The target is a rhodanese-like domain-containing protein from Winogradskyella.

Target sequence: MGLLDILFGKKTNSIETYLDNDAIVLDVRTQKEFDAFHFENVVHIPISELKSRVNEVKQRNKPVIAHCKSGVRSARAVSILKANGIDAINGGGLPAMQNVLQ

Starting nanobody, numbered sequentially along the chain: QVQLQESGGGLVQAGGSLRLTCALSERLSSNFALGWFRQPPGKEREFVASLNWADRKTHYTDSVKGRFTISRDNAENTLYLQMNSLKTEDTAVYYCAAFELVGPSRYSVREYWGQGTQVTVSS

Here is the predicted structure of the unmutated complex.
Amino acid sequence: MGLLDILFGKKTNSIETYLDNDAIVLDVRTQKEFDAFHFENVVHIPISELKSRVNEVKQRNKPVIAHCKSGVRSARAVSILKANGIDAINGGGLPAMQNVLQ
Amino acid sequence: QVQLQESGGGLVQAGGSLRLTCALSERLSSNFALGWFRQPPGKEREFVASLNWADRKTHYTDSVKGRFTISRDNAENTLYLQMNSLKTEDTAVYYCAAFELVGPSRYSVREYWGQGTQVTVSS
């Protein structure tokens, strides 16, 4: 348990908190999935391209909510983003994001 | 800017007690936690105790549990460390610190540190 967990307790960062702090939404699904349906005002970079295109996200200087269809690819996306110094959370899949973006 | 000023240190015999005081320069909001840290001679600074400002939950390092009590005074913007049953190994410079949770990630914090107060426990 790290010092921050001791100081602040164990908290789950919420999608709503990130949205309140001007976070961008990053859709890491395939181009085909994105073309079929996507939320408005999102950045789209398929997970397979994210490492090579991470600077496009970094330049925005904003917190990131990564999402995909089910949450599995977006968990990997968060790992890539954090490795590059970007503050990011896993927004999960389409149902979770639809509940907060409506 | 939050500024912190420790006081209450000094020389005390083993088994004795001291009360450390940390005066805060301004009223803190609920996104803060405060703590006491110490640096024993020739060693790195280590965690002693913490208090979450919003819900008042406390934590202590194992070596001080049951002997030290962290507390706050809402009216005077003051953090205390009551140290009882002092041992020679408690000899250290004691620091008050405040941690401000900034941004949506709880791993984004701003740190504020006092200058420290010496506690010397003689046998």

The structures and binding effects described here, however plausible, are computed predictions rather than measurements.

## Variant 1

What do Asn31→Ser in the binder's CDR1 and Gly103→Lys and Pro104→Gln in its CDR3 do?

The variant performs about as well in silico as the starting nanobody, which remains the parent sequence. Neither has a reliably predicted position on the target, so contacts cannot explain the tie.

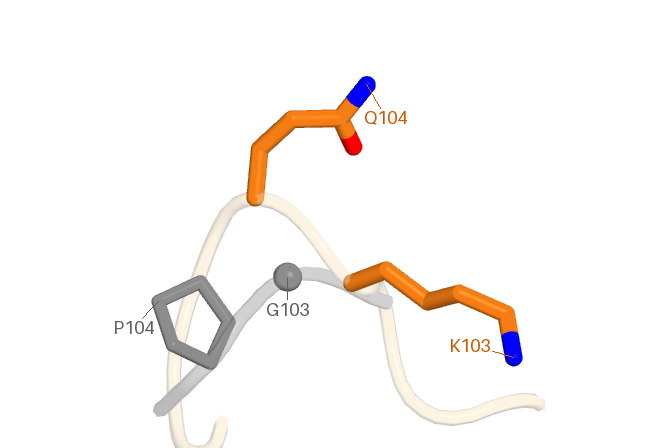
Pro104→Gln and Gly103→Lys, with old side chains gray and new ones orange; target residues, otherwise blue, are too distant to appear. These views use one predicted model apiece and draw its polar contacts as dashes; the text follows the consensus of the predictions, so the two can differ.

## Variant 2

How does the binder fare with Ala33→Glu in CDR1, Ser50→Arg in CDR2 and Phe99→Leu in CDR3?

It underperforms the parent sequence in silico. Two small residues become charged and an aromatic ring is lost, but without a dependable model of either complex, the cause is unknown.

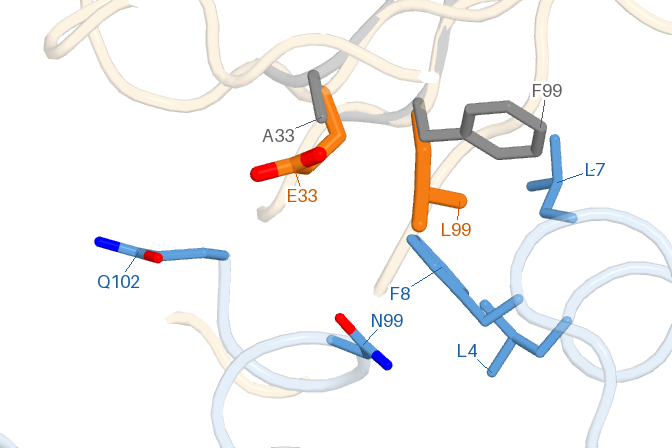
Phe99→Leu and Ala33→Glu, with target Leu4, Leu7, Phe8, Asn99 and Gln102.

## Variant 3

What about Ser50→Phe and Asn52→Ser in CDR2, with Ser105→Ile in CDR3?

This combination also underperforms in silico. Two serines give way to bulky hydrophobic residues, yet the added nonpolar surface brings no well-defined binding mode.

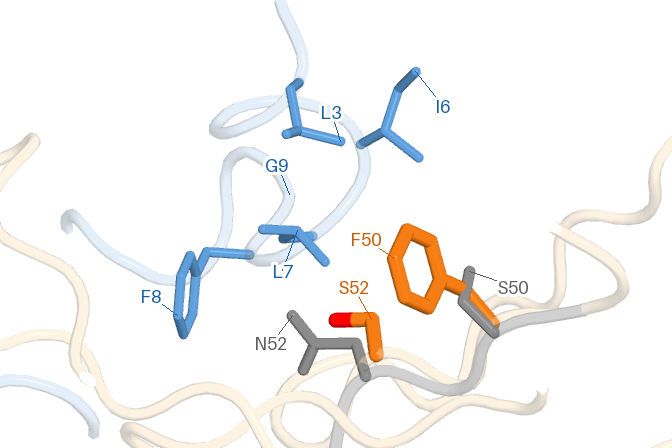
Ser50→Phe and Asn52→Ser, with target Leu3, Ile6, Leu7, Phe8 and Gly9.

## Variant 4

What follows from Ser50→Lys in CDR2 plus Phe99→Leu and Pro104→Arg in CDR3?

In silico, the variant underperforms the parent sequence. It gains two positive charges and loses proline's backbone restraint, but its placement is too uncertain to suggest a cause.

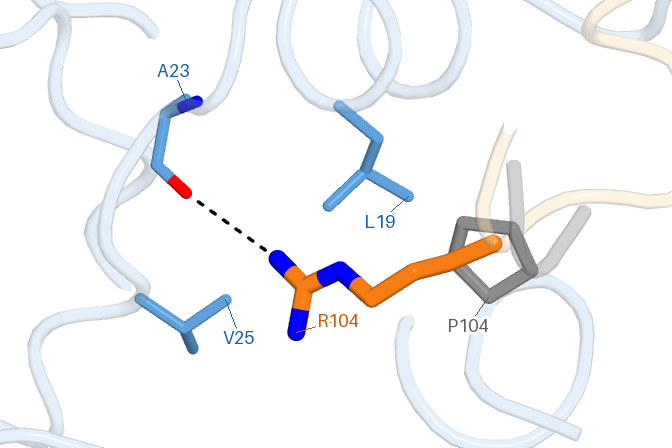
Pro104→Arg, with target Leu19, Ala23 and Val25.

## Variant 5

How do Ala33→Phe in CDR1 and Leu101→Phe and Pro104→Ile in CDR3 affect the prediction?

The result underperforms in silico. All three side chains become larger hydrophobic groups, with no trustworthy contacts to show whether the target has room for them.

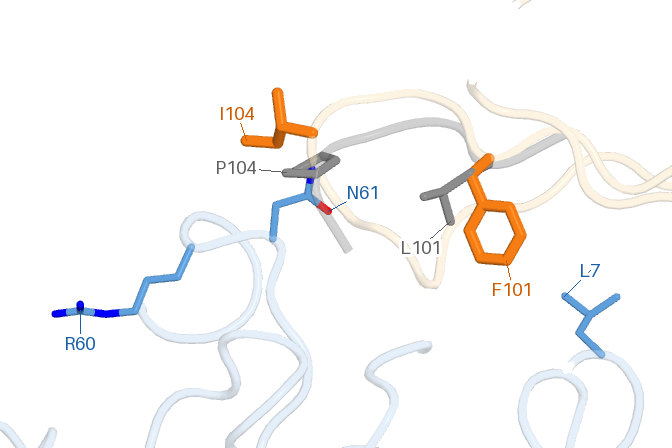
Pro104→Ile and Leu101→Phe, with target Leu7, Arg60 and Asn61.

## Variant 6

What happens with His59→Gly in CDR2 and Phe99→Tyr and Leu101→Asp in CDR3?

The variant underperforms in silico. CDR2 loses a ring and CDR3 becomes more polar, though the complex is too poorly defined to say which matters.

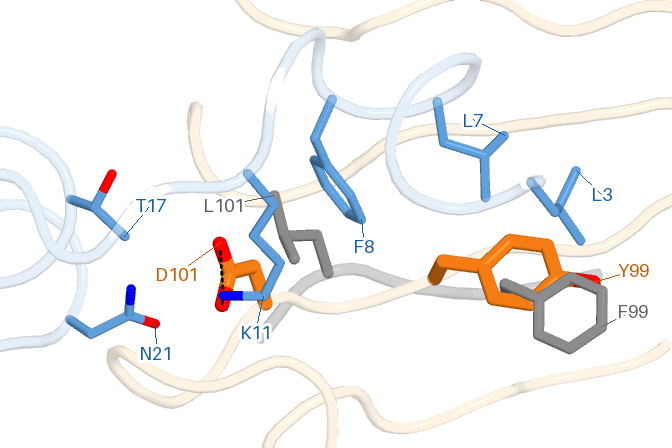
Phe99→Tyr and Leu101→Asp, with target Leu3, Leu7, Phe8, Lys11, Thr17 and Asn21.

## Variant 7

Where do Ala33→Ser in CDR1 and Ser105→Asp and Tyr107→Phe in CDR3 leave the binder?

It is roughly level in silico with the parent sequence, which is kept. Gaining a charge and redistributing hydroxyl groups leaves its position on the target unresolved.

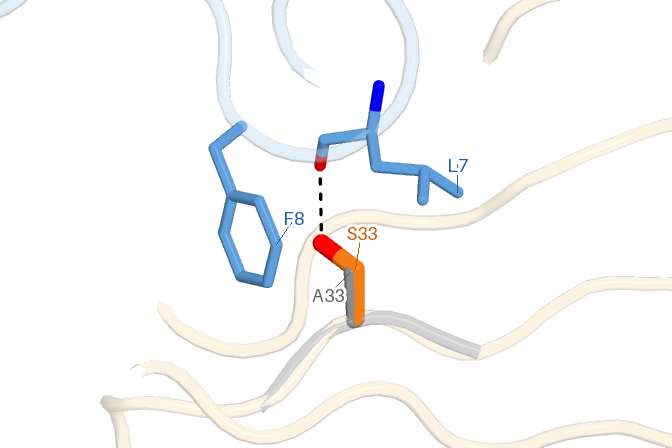
Ala33→Ser, with target Leu7 and Phe8.

## Variant 8

What comes of Ser30→Met in CDR1 with Val102→Ser and Pro104→Val in CDR3?

This variant outperforms the starting nanobody in silico and becomes the parent sequence. A well-defined complex now emerges. Binder Met30 rests against target Tyr18, Asn21 and Pro63 and forms a backbone hydrogen bond with target Asp87. Binder Ser102 only grazes target Asn13 and Ser14, while Val104 has no consistent partner.

Methionine's flexible, nonpolar side chain suits tyrosine and proline rings and plausibly anchors CDR1. The other two substitutions may reshape CDR3, however, so the credit cannot be assigned.

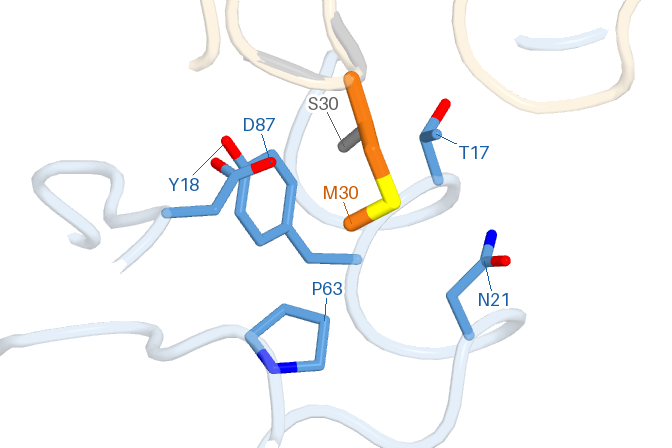
Ser30→Met, with target Thr17, Tyr18, Asn21, Pro63 and Asp87.

## Variant 9

How does the new parent sequence respond to Phe99→Leu, Ser102→Thr and Arg106→Asn, all in CDR3?

The variant underperforms it by a wide margin in silico. In the parent sequence, Phe99 nestles against target Leu3, Leu7 and Phe8, Ser102 brushes target Asn13 and Ser14, and Arg106 lies against target Thr12. The variant has no reliable placement. Leucine may cover the hydrophobic patch less fully than phenylalanine, though the other substitutions could contribute.

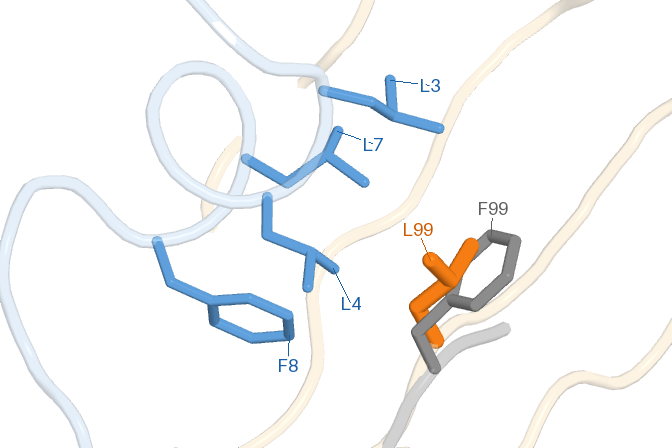
Phe99→Leu, with target Leu3, Leu4, Leu7 and Phe8.

## Variant 10

What is the effect of Ser50→Val and Asn52→Met in CDR2 with Arg106→Gln in CDR3?

In silico, this design underperforms badly. Before the change, binder Asn52 hydrogen-bonds to the backbone of target Leu7, Ser50 skims target Ile6 and Leu7, and Arg106 meets target Thr12. Afterward, the binding mode is uncertain. Methionine cannot donate a side-chain hydrogen bond as asparagine does, which may be part of the cost.

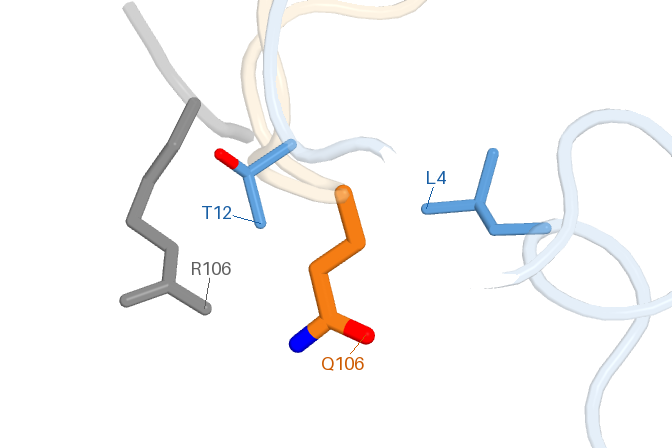
Arg106→Gln, with target Leu4 and Thr12.

## Variant 11

What if CDR3 takes Phe99→Val, Gly103→Asp and Val109→Ile?

It strongly underperforms the parent sequence in silico. There, Phe99 covers the target's hydrophobic patch, Gly103 makes a backbone hydrogen bond with target Ser14, and Val109 touches target Leu4. The new contacts cannot be established, but valine may be too short at position 99, and aspartate may disfavor a backbone shape that glycine allows.

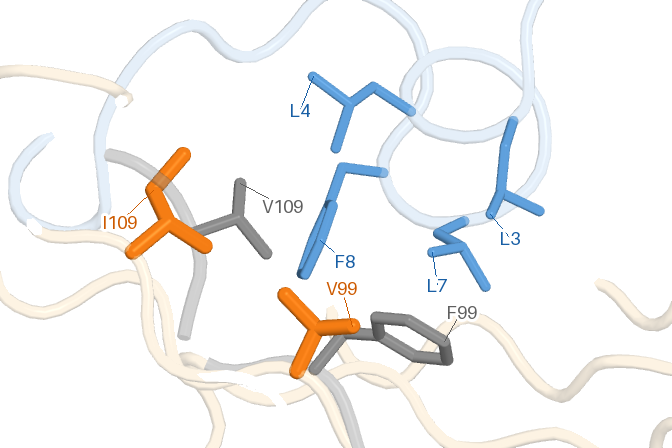
Phe99→Val and Val109→Ile, with target Leu3, Leu4, Leu7 and Phe8.

## Variant 12

How do Ser29→Lys and Met30→Arg in CDR1 work alongside Val109→Ile in CDR3?

The combination underperforms in silico. The parent sequence has Ser29 hydrogen-bonded to target Asp87, Met30 against target Tyr18 and Pro63, and Val109 against target Leu4, whereas the variant cannot be placed with confidence. Positive charges might seem suited to a nearby aspartate, but arginine is probably a poor substitute for methionine's nonpolar packing.

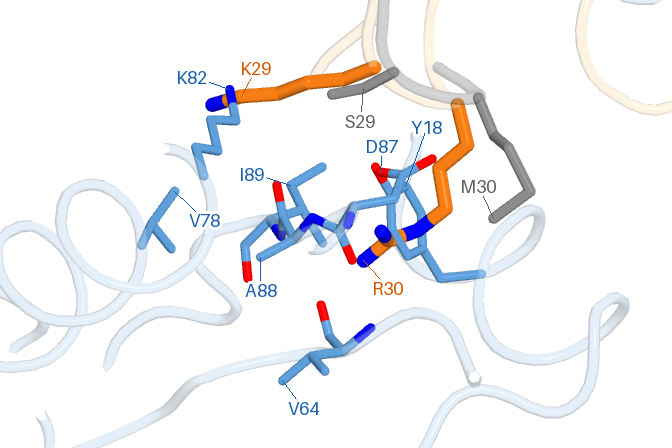
Met30→Arg and Ser29→Lys, with target residues including Tyr18, Lys82, Asp87 and Ile89.

## Variant 13

What results from Ser29→Pro in CDR1 with Phe99→Arg and Ser105→Asn in CDR3?

The variant underperforms heavily in silico, and its docking is unclear. Proline lacks the hydrogen-bond donors of binder Ser29, the partner of target Asp87. Arginine would bring a charge to target Leu3, Leu7 and Phe8, where burial is probably costly. Binder Ser105 has no lasting contact to lose.

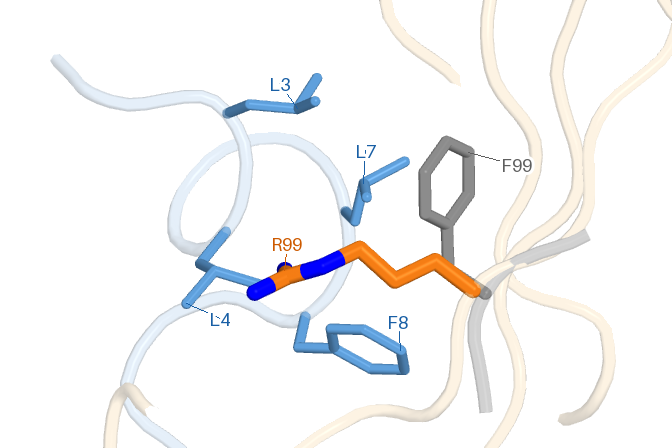
Phe99→Arg, with target Leu3, Leu4, Leu7 and Phe8.

## Variant 14

How does a binder with Ser29→Thr and Met30→Ser in CDR1 and Arg106→Gly in CDR3 compare?

It falls far behind, underperforming the parent sequence in silico, and yields no dependable complex. Threonine keeps a hydroxyl at the position facing target Asp87. The likelier losses are methionine's reach toward target Tyr18 and Pro63 and the side chain that meets target Thr12, though neither is tested alone.

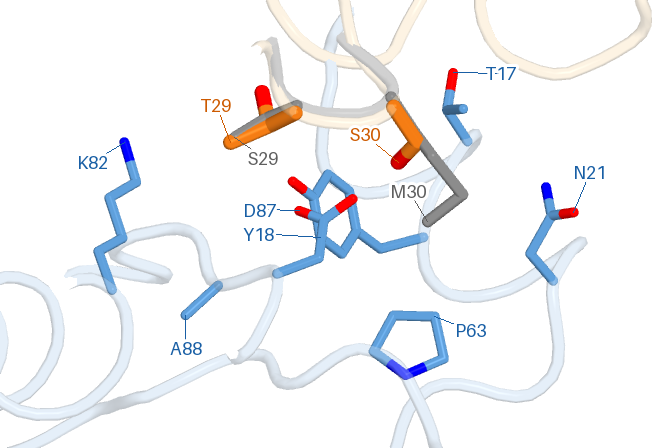
Met30→Ser and Ser29→Thr, with target residues including Tyr18, Asn21, Pro63, Lys82 and Asp87.

## Variant 15

What do His59→Trp in CDR2 and Phe99→Val and Leu101→Ile in CDR3 bring?

They give a variant that underperforms in silico. In the parent sequence, His59 leans on target Ile6 and hydrogen-bonds to its backbone, while Leu101 fits against target Phe8, Asn13 and Ser14, with a backbone hydrogen bond to the last. The new arrangement is uncertain, but losing the binder's Phe99 ring or altering these two shapes could loosen the fit.

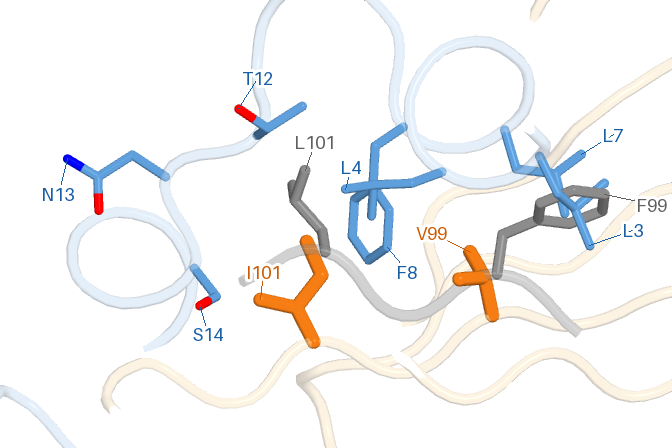
Phe99→Val and Leu101→Ile, with target residues including Leu3, Leu7, Phe8, Asn13 and Ser14.

## Variant 16

What about Phe32→Leu in CDR1 with Ser102→Gln and Arg106→His in CDR3?

This set underperforms in silico. Beforehand, binder Phe32 only brushes target Phe8, Ser102 grazes target Asn13 and Ser14, and Arg106 rests on target Thr12. With such modest contacts and no secure model of the variant, the interface offers no clear explanation.

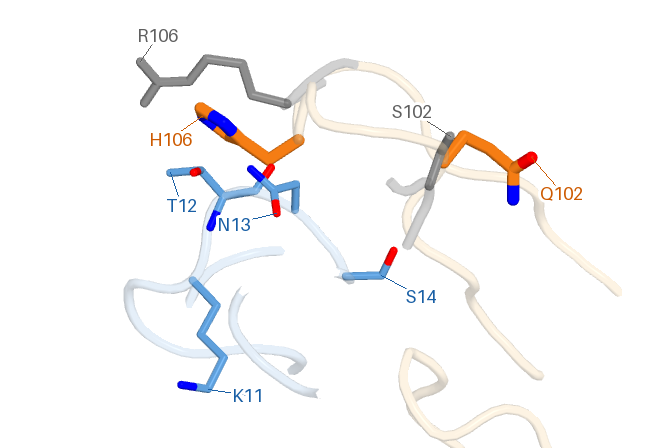
Arg106→His and Ser102→Gln, with target Lys11, Thr12, Asn13 and Ser14.

## Variant 17

What happens when Ser29→Thr in CDR1 joins Ser108→Asp and Val109→Phe in CDR3?

The variant outperforms the parent sequence by a wide margin in silico and replaces it. Binder Thr29 packs against target Asp87, where serine makes a hydrogen bond. Phe109 takes over valine's contact with target Leu4, and Asp108, like the serine it replaces, has no stable target partner. Elsewhere, the backbone hydrogen bond from binder Gly103 to target Ser14 disappears.

A phenyl ring may cover the target's leucine more fully than valine does. Still, the contacts do not clearly account for so large a gain, and no substitution is isolated. Ser29→Thr also appears in variant 14, a reminder that a losing combination does not rule out each of its parts.

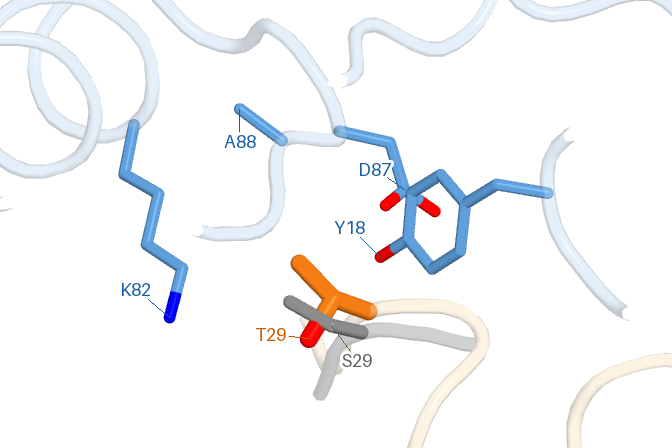
Ser29→Thr, with target Tyr18, Lys82, Asp87 and Ala88.

## Variant 18

How does the binder fare with Arg56→Gly and His59→Tyr in CDR2 and Arg106→Thr in CDR3?

It outperforms the parent sequence in silico, and all three substitutions are kept. Binder Tyr59 still lies against target Ile6, though without histidine's hydrogen bond. Thr106 preserves the contact with target Thr12, and position 56 has no persistent contact before or after.

Nearby, binder Ser102 gains a backbone-to-backbone hydrogen bond with target Ser14, Gly103 recovers its bond to the same residue, and Val104 reaches target Gly91. This suggests that CDR3 settles more closely onto the target, although the responsible substitution is unknown.

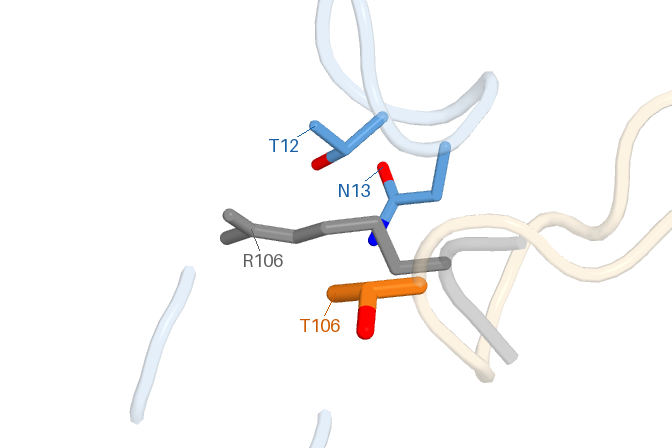
Arg106→Thr, with target Thr12 and Asn13.

## The resulting design

Which design comes out best overall?

Variant 18 does, far outperforming the starting nanobody in silico, with a confidently predicted interface. It carries Ser29→Thr, Ser30→Met, Arg56→Gly, His59→Tyr, Val102→Ser, Pro104→Val, Arg106→Thr, Ser108→Asp and Val109→Phe.

Final sequence: QVQLQESGGGLVQAGGSLRLTCALSERLTMNFALGWFRQPPGKEREFVASLNWADGKTYYTDSVKGRFTISRDNAENTLYLQMNSLKTEDTAVYYCAAFELSGVSTYDFREYWGQGTQVTVSS

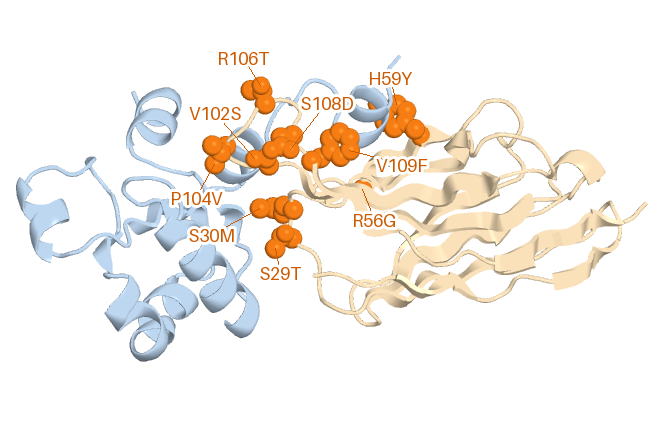
The whole final complex, with the target pale blue, the binder pale orange and side chains that differ from the start as orange spheres.

## The target's preferences

What does this target want from a binder?

The predictions favor nonpolar, largely aromatic cover for the target's N-terminal helix. Binder Phe99 meets target Leu3, Leu7 and Phe8, Tyr107 and Phe109 meet target Leu4, and Tyr59 and framework Phe47 meet target Ile6. The binder's small Ala33 and framework Phe37 complete this surface, while its Asn52 supplies a hydrogen bond to the backbone of target Leu7.

Along target Thr12 to Ser14, they favor a close-fitting CDR3 backbone. Binder Leu101, Ser102 and Gly103 hydrogen-bond to target Ser14, and Tyr107 pairs with the backbone of target Thr12. Binder position 106 needs no positive charge, since threonine serves.

In CDR1, they favor a long nonpolar side chain like Met30 against target Tyr18 and Pro63, with a small polar residue like Thr29 beside target Lys82 and Asp87. Binder Asn31 touches target Ile89, and Glu100 in CDR3 adds a salt bridge to target Lys82.

The predictions disfavor combinations that replace binder Phe99, shorten or charge Met30, remove the Asn52 amide, or enlarge Ser102 or Gly103 once the loop is docked. Because the substitutions always come in groups, each of these cautions is an inference.